An arginine on a helix of the target, Ribonuclease T, stood out in the binding site: a starting two-helix minibinder of 64 residues met it with both acidic and nonpolar side chains. All structures and binding effects described here, however plausible, were computed rather than measured.

Target sequence: MIILDFETNSANIHDVIEVAAFRVEKVNDEYVVKDSFHRYYLSEYEVNPHALAVHKLSPDRLERLRAKATYEEHFEDDTEFVEFCKDAKTLVAHNISFELRHIGSLLSFEKHFCTMKENKKTVDARNIRGNIKNPKLIETCAYYNIDFDDEQYHSAIYDVTKTLEILNKMDDNLN

Starting binder sequence: GLTPEEIAAIEAEARRLEEKLDDLWEEADEKDPDSPADDEFLDEYTNTWFYFQYLEFLLREARK

Folding the sequences together gives this model.
């Protein structure tokens, strides 16, 4: 099973600048990390200033984070990501449609598990009109009493770690 | 810093964008998330999401 989070520069398919993924297995009723994948990529597209303000992965910062990188510059060219994920049946993410968009045709999974959708009723987050809304990662963490540091939010490695913690707090087992 | 009026305007816009994201989400869910036919909707969702997150960041900074 793969738990995944992307940071992206734009809506363009494959315009991914950070990937964090865990390969997990269930051991004694808990999902345990067996392997991890964490990489930074350069974008071929114009910098999106709204995205930059959130994730803070400027081109200069990406170059520094990649200073010792021995892997491909662009996400869609990194076949090692495909190899990391290819044998897994289930993909897990908080708001999985976002990850599926950027994966495109690189991978497919038999089963999708969205921690956002699966927790909508449980978290019971409300908009200003009092209607149930899709719960943010931080709102879902708050429901499960999982500590959440706003300064680390929108880091793919932090966010995927929190998605795993949510998964381990949920009553239902993935089948 | 931002004035109280400016903060209220940003809050109102953030709430509007959040409702728009919910509407877009329901529409995308109805069309199957795996369908490539909805590139226009996925583009709008992603751009709306980035702008919403940016406004939420501004509000967080203003509350420090």
């Amino acid at each position: 099973m793969i738990i995944l989070d992307f940071e992206t520069n734009s809506a363009n398919i494959h315009d991914v600048i950070e990937v964090a993924a865990f390969r997990v297995e269930k051991v004694n009723d808990e999902y345990v990390v067996k392997d991890s994948f964490h990489r930074y990529y350069l974008s071929e597209y114009e910098v999106n200033p709204h995205a930059l303000a959130v994730h803070k992965l400027s081109p200069d910062r990406l170059e520094r984070l990649r200073a010792k990188a021995t892997y491909e510059e662009h996400f869609e060219d990194d076949t090692e990501f495909v190899e990391f994920c290819k044998d897994a049946k289930t993909l897990v993410a908080h708001n999985i449609s976002f990850e599926l968009r950027h994966i495109g045709s690189l991978l497919s999974f038999e089963k999708h598990f969205c921690t956002m959708k699966e927790n909508k009723k449980t978290v019971d987050a409300r908009n200003i009109r009092g209607n149930i809304k899709n719960p943010k990662l931080i709102e879902t963490c708050a429901y499960y009493n999982i500590d959440f540091d706003d300064e680390q939010y929108h880091s793919a490695i932090y966010d995927v770690t929190k998605t795993l913690e949510i998964l381990n707090k949920m009553d239902d087992n993935l089948n | 810093g931002l004035t109280p009026e400016e903060i209220a305007a940003i809050e109102a816009e953030a709430r509007r964008l959040e409702e728009k994201l919910d509407d877009l989400w329901e529409e995308a869910d109805e069309k199957d998330p795996d369908s490539p036919a909805d590139d226009e909707f996925l583009d709008e969702y992603t751009n709306t999401w980035f702008y919403f997150q940016y406004l939420e960041f501004l509000l967080r900074e203003a509350r420090k």

Residues belong to the binder unless identified as the target's.

With isoleucine in place of Thr46 and tyrosine in place of Phe57, predicted affinity held at about the starting level. Ile46 kept threonine's contact with target Ala11 and reached target Phe98 and Arg101, while Tyr57 settled against target Ala53. Trp49 left target His154, perhaps offsetting these gains. Neither mutation was kept.

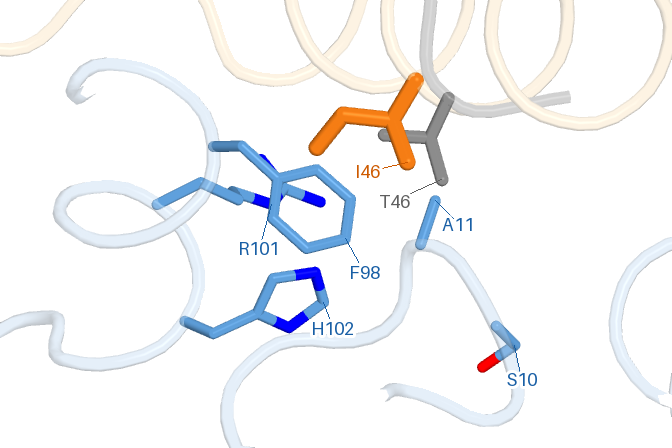
Isoleucine in place of Thr46 near target Ala11, Phe98 and Arg101, with the old side chain gray, the new orange and target residues blue. Each close-up shows one of several predicted models, with close polar atoms joined by dashes; the description keeps to bonds found in a majority of the models.

The design with tryptophan in place of Asp22 and asparagine in place of Phe57 was predicted to perform far worse than the start. Asp22 had grazed target Asn127, Lys133 and Asn134, and Phe57 target Ala53 and Lys56. The binder could no longer be placed reliably, possibly because tryptophan suited that polar patch poorly.

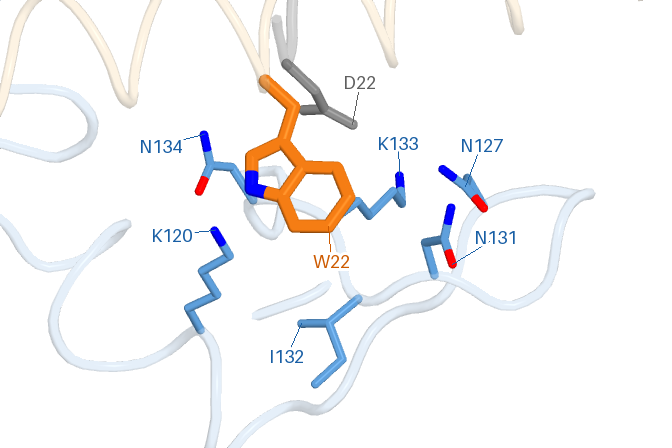
Tryptophan in place of Asp22, near target Asn127, Lys133 and Asn134.

Taking on tyrosine in place of Phe50 and lysine in place of Tyr51 brought a predicted loss of binding and an uncertain pose. Phe50 had rested against target Thr8, Ser10 and Ala51, and Tyr51 against target His50. Either burying a hydroxyl or removing a ring could have disturbed this packing.

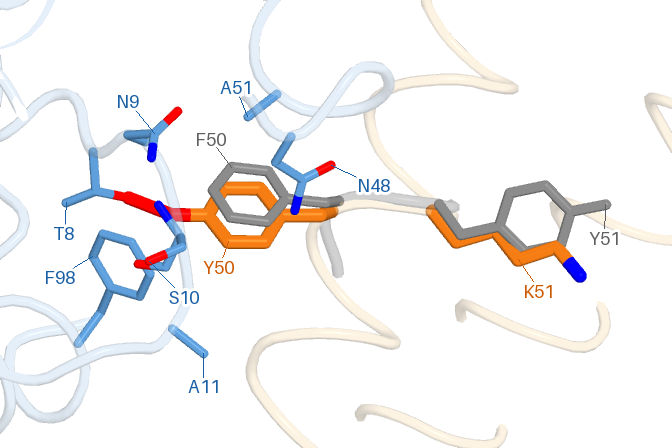
Tyrosine in place of Phe50 and lysine in place of Tyr51, near target Thr8, Ser10 and Ala51.

For lysine in place of Glu19, tyrosine in place of Asp34 and arginine in place of both Phe50 and Gln53, the prediction was much worse binding. No dependable pose emerged. Charge reversal probably broke the salt bridge from Glu19 to target Arg129, while the arginines may have disrupted Phe50's packing and Gln53's hydrogen bond to target His154.

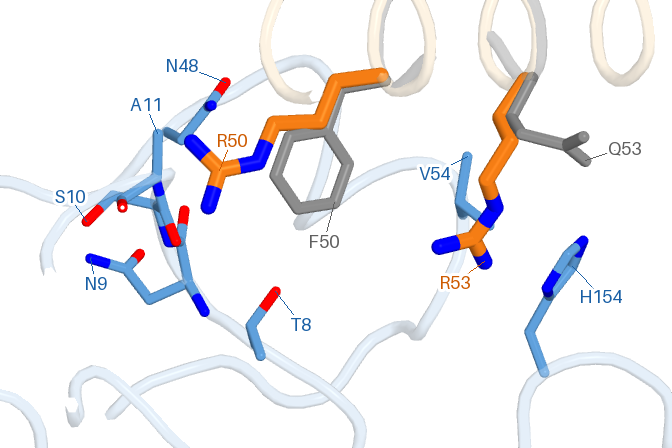
Arginine in place of Phe50 and Gln53, overlaid on the earlier pose near target Ser10, Val54 and His154.

When leucine alone was put in place of Asp22, predicted affinity fell sharply, and the pose was again unresolved. Although the aspartate only brushed target Asn127, Lys133 and Asn134, these polar neighbors apparently disfavored a larger, hydrophobic side chain.

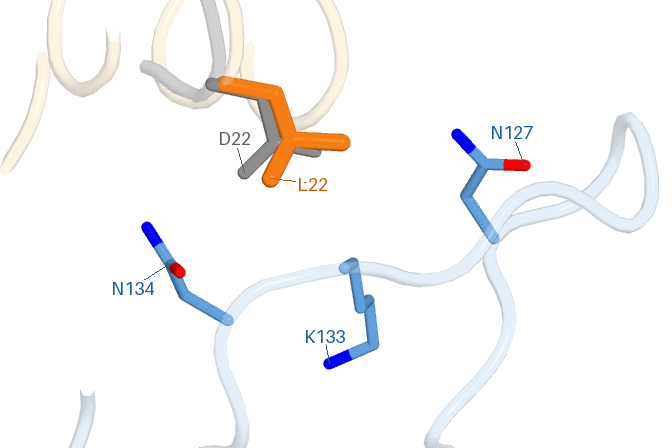
Leucine in place of Asp22, overlaid on the earlier pose near target Asn127, Lys133 and Asn134.

The design with glutamate in place of Arg60 performed worse than the start in the modelling. Arg60 had made no stable contact and the variant had no reliable pose, so contacts did not explain the loss.

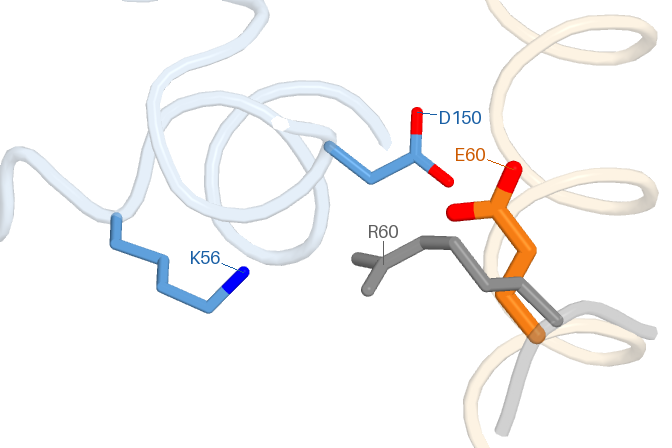
Glutamate in place of Arg60, overlaid on the earlier pose near target Lys56 and Asp150.

Giving the binder valine in place of Asp43 improved predicted binding. A salt bridge to target Arg101 gave way to packing against target Ala11, suggesting that a nonpolar group was easier to bury here than a carboxylate. This became the best design so far.

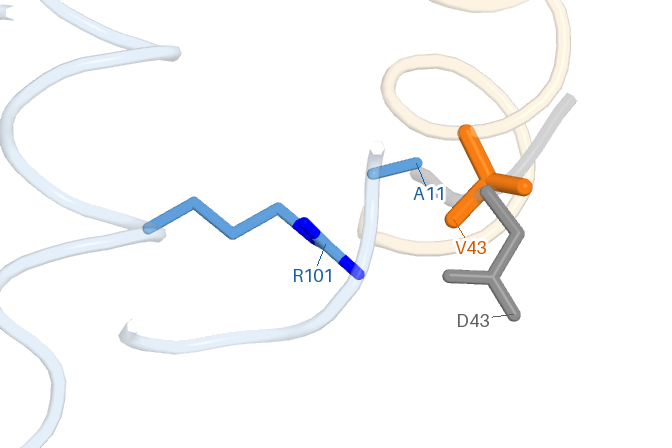
Valine in place of Asp43, near target Ala11 and Arg101.

For lysine in place of Gln53, the forecast was little change in binding. Lysine retained glutamine's contact with target Val54 and added packing and a hydrogen bond with target His154, perhaps just repaying the cost of desolvating its charge. Gln53 stayed.

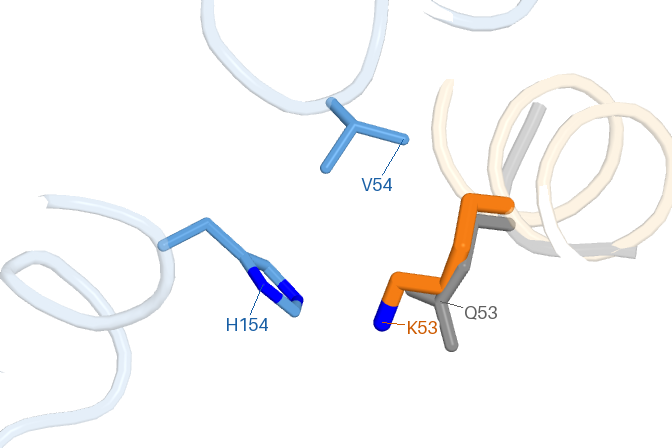
Lysine in place of Gln53, near target Val54 and His154.

With threonine in place of Ala37 and isoleucine in place of Val43, computed affinity held. Isoleucine lay against target Ala11 as valine had, its extra carbon finding no new partner, and position 37 lost a backbone hydrogen bond to target Ser97. Neither was carried forward.

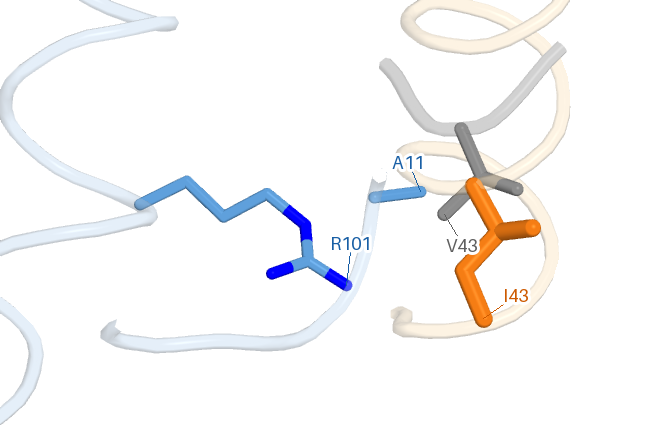
Isoleucine in place of Val43, near target Ala11 and Arg101.

The design with leucine in place of Asp32 and phenylalanine in place of Tyr45 was predicted to outperform the best design so far. The pose shifted, and loop position 32, previously unengaged, nestled against target Ser97, Phe98 and Arg101, with a backbone hydrogen bond to the arginine. Either ring at position 45 touched target Phe98. Leucine thus seemed the likelier contributor, though it was not tested alone. Both were kept.

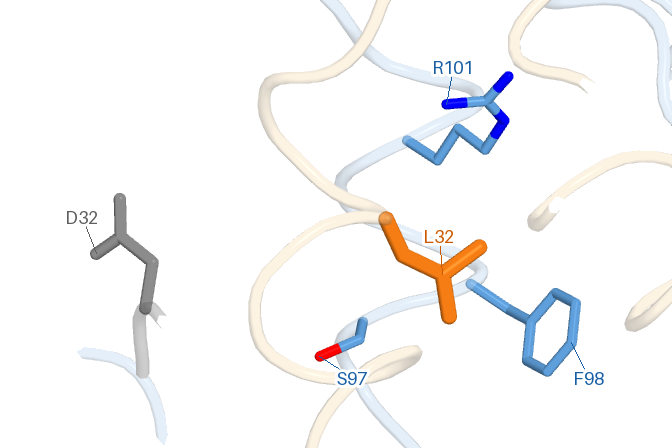
Leucine in place of Asp32 near target Ser97, Phe98 and Arg101, with the old binder overlaid on the new pose.

Introducing tyrosine in place of Trp25 and methionine in place of Val43 resulted in a predicted loss of binding. Tyr25 kept tryptophan's contacts with target Met116 and Asn134 and added target Asn95, while Met43 met target Ala11 more fully. The cost may have lain elsewhere, including Glu18's lost salt bridge to target Lys136.

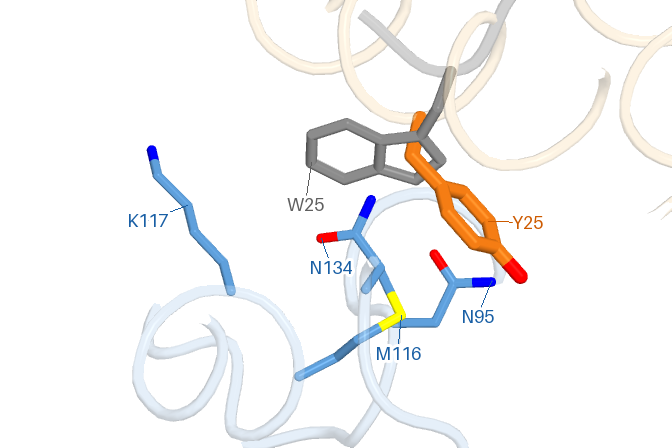
Tyrosine in place of Trp25, near target Asn95, Met116 and Asn134.

For serine in place of Arg15 and threonine in place of Arg60, the expectation was essentially unchanged binding. Ser15 still touched target Ile128 and removed a positive charge near target Lys136, but Thr60 largely gave up arginine's contact with target Asp150. These effects may have cancelled, and both arginines stayed.

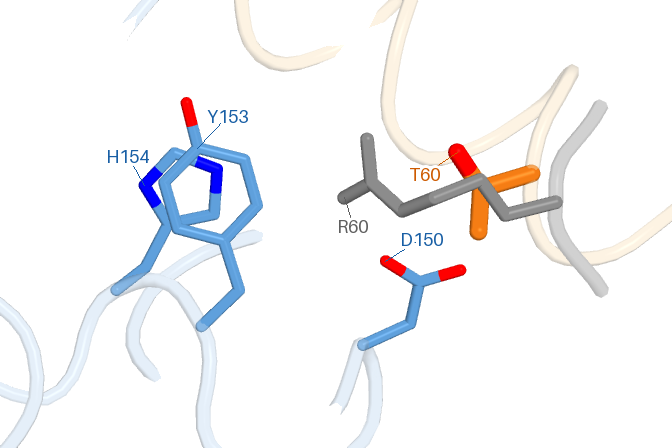
Threonine in place of Arg60, near target Asp150, Tyr153 and His154.

When phenylalanine was put in place of Asp34, predicted affinity rose. This loop aspartate had lacked a steady partner, whereas the ring lay against target Ser97 and Arg101, and Leu32 now reached target Leu100. Aromatic rings pair well with arginine's flat, charged end, which plausibly explained the gain. The mutation was retained.

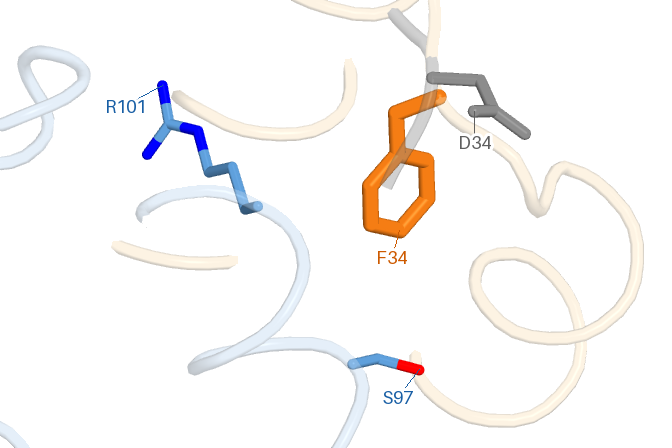
Phenylalanine in place of Asp34, near target Ser97 and Arg101.

A design combining aspartate in place of Glu26, methionine in place of Trp49 and tyrosine in place of both Phe45 and Phe57 was computed to bind better than the best design so far. Asp26 preserved a salt bridge to target Lys120 and added a hydrogen bond to target Asn134. Met49 took over tryptophan's packing against target Phe98. Phe45 had by then lost steady contact, whereas Tyr45 hydrogen-bonded to target Asn95 and Ser97. Position 57 exchanged target Ala53 for packing and a hydrogen bond with target Lys56. The new hydrogen bonds may have helped, but no single mutation could be credited. All four were kept.

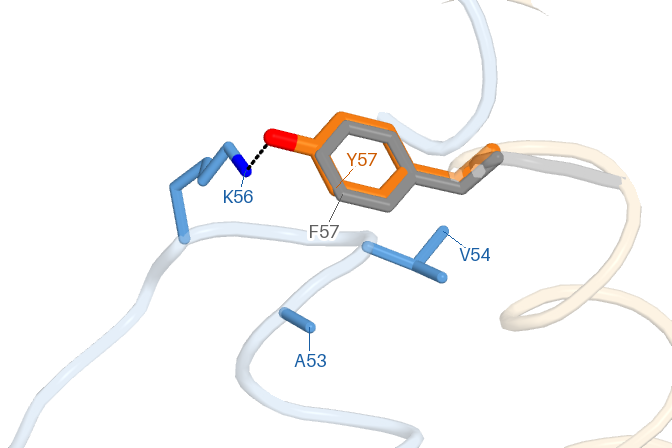
Tyrosine in place of Phe57, near target Ala53, Val54 and Lys56.

Taking on glycine in place of Ala28, threonine in place of Asp29, histidine in place of Leu42 and glutamine in place of Glu56 caused a large predicted loss of binding. His42 kept leucine's contact with target Arg101 and added target Phe98, but salt bridges from Asp29 to target Lys117 and from Glu56 to target Lys136 vanished. Their loss probably contributed, and glycine may have loosened the first helix.

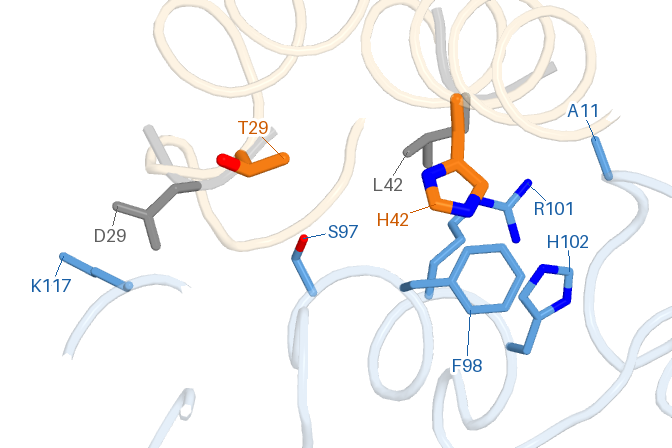
Histidine in place of Leu42 and threonine in place of Asp29, near target Phe98, Arg101 and Lys117.

For lysine in place of Leu42 and serine in place of Asn47, the prediction was much weaker binding. Lys42 lay against target Arg101 as leucine had, presumably now repelling it, and Asp39's salt bridge to that arginine disappeared. The shorter Ser47 also lost asparagine's hydrogen bond to target Asn48, so either mutation could have been responsible.

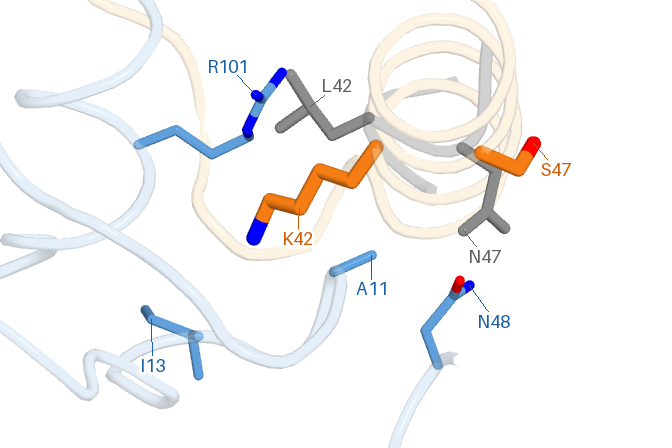
Lysine in place of Leu42 and serine in place of Asn47, near target Asn48 and Arg101.

The best design overall differed from the start in carrying Asp26, Leu32, Phe34, Val43, Met49 and Tyr57, and was predicted to bind far better.

Final binder sequence: GLTPEEIAAIEAEARRLEEKLDDLWDEADEKLPFSPADDEFLVEYTNTMFYFQYLEYLLREARK

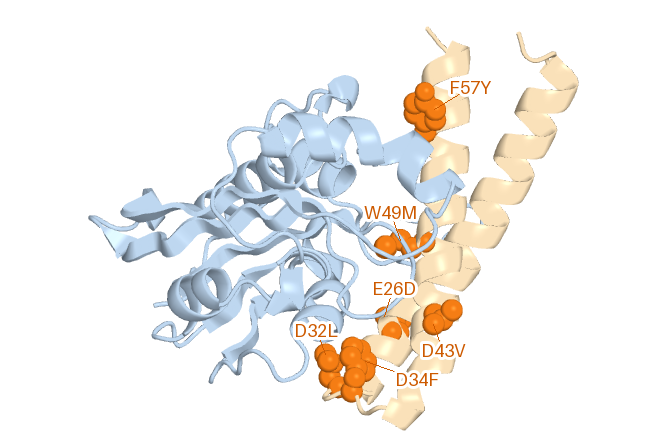
The final complex, with the target pale blue, the binder pale orange and side chains differing from the start as orange spheres.

The predictions favored nonpolar side chains around the target helix bearing Ser97, Phe98 and Arg101: an aromatic ring at binder position 34 and leucines at 32 and 42, with Asp39 supplying a countercharge. Valine or isoleucine at 43 suited target Ala11. Acidic residues at 18, 19, 26, 29 and 56 paired with the target's lysines and Arg129. Aromatics at 50, 51 and 54 covered the target helix around His50, Trp25 covered target Met116, and Tyr45, Asn47 and Tyr57 supplied hydrogen bonds. Of the gains, only those at 34 and 43 were isolated by single mutations.

The predictions argued most directly against a hydrophobic residue at 22 and glutamate at 60. Less certainly, because mutations came together, they also disfavored positive charge at 42, changes to the rings at 25, 50 and 51, and removal of the acids at 19, 29 and 56.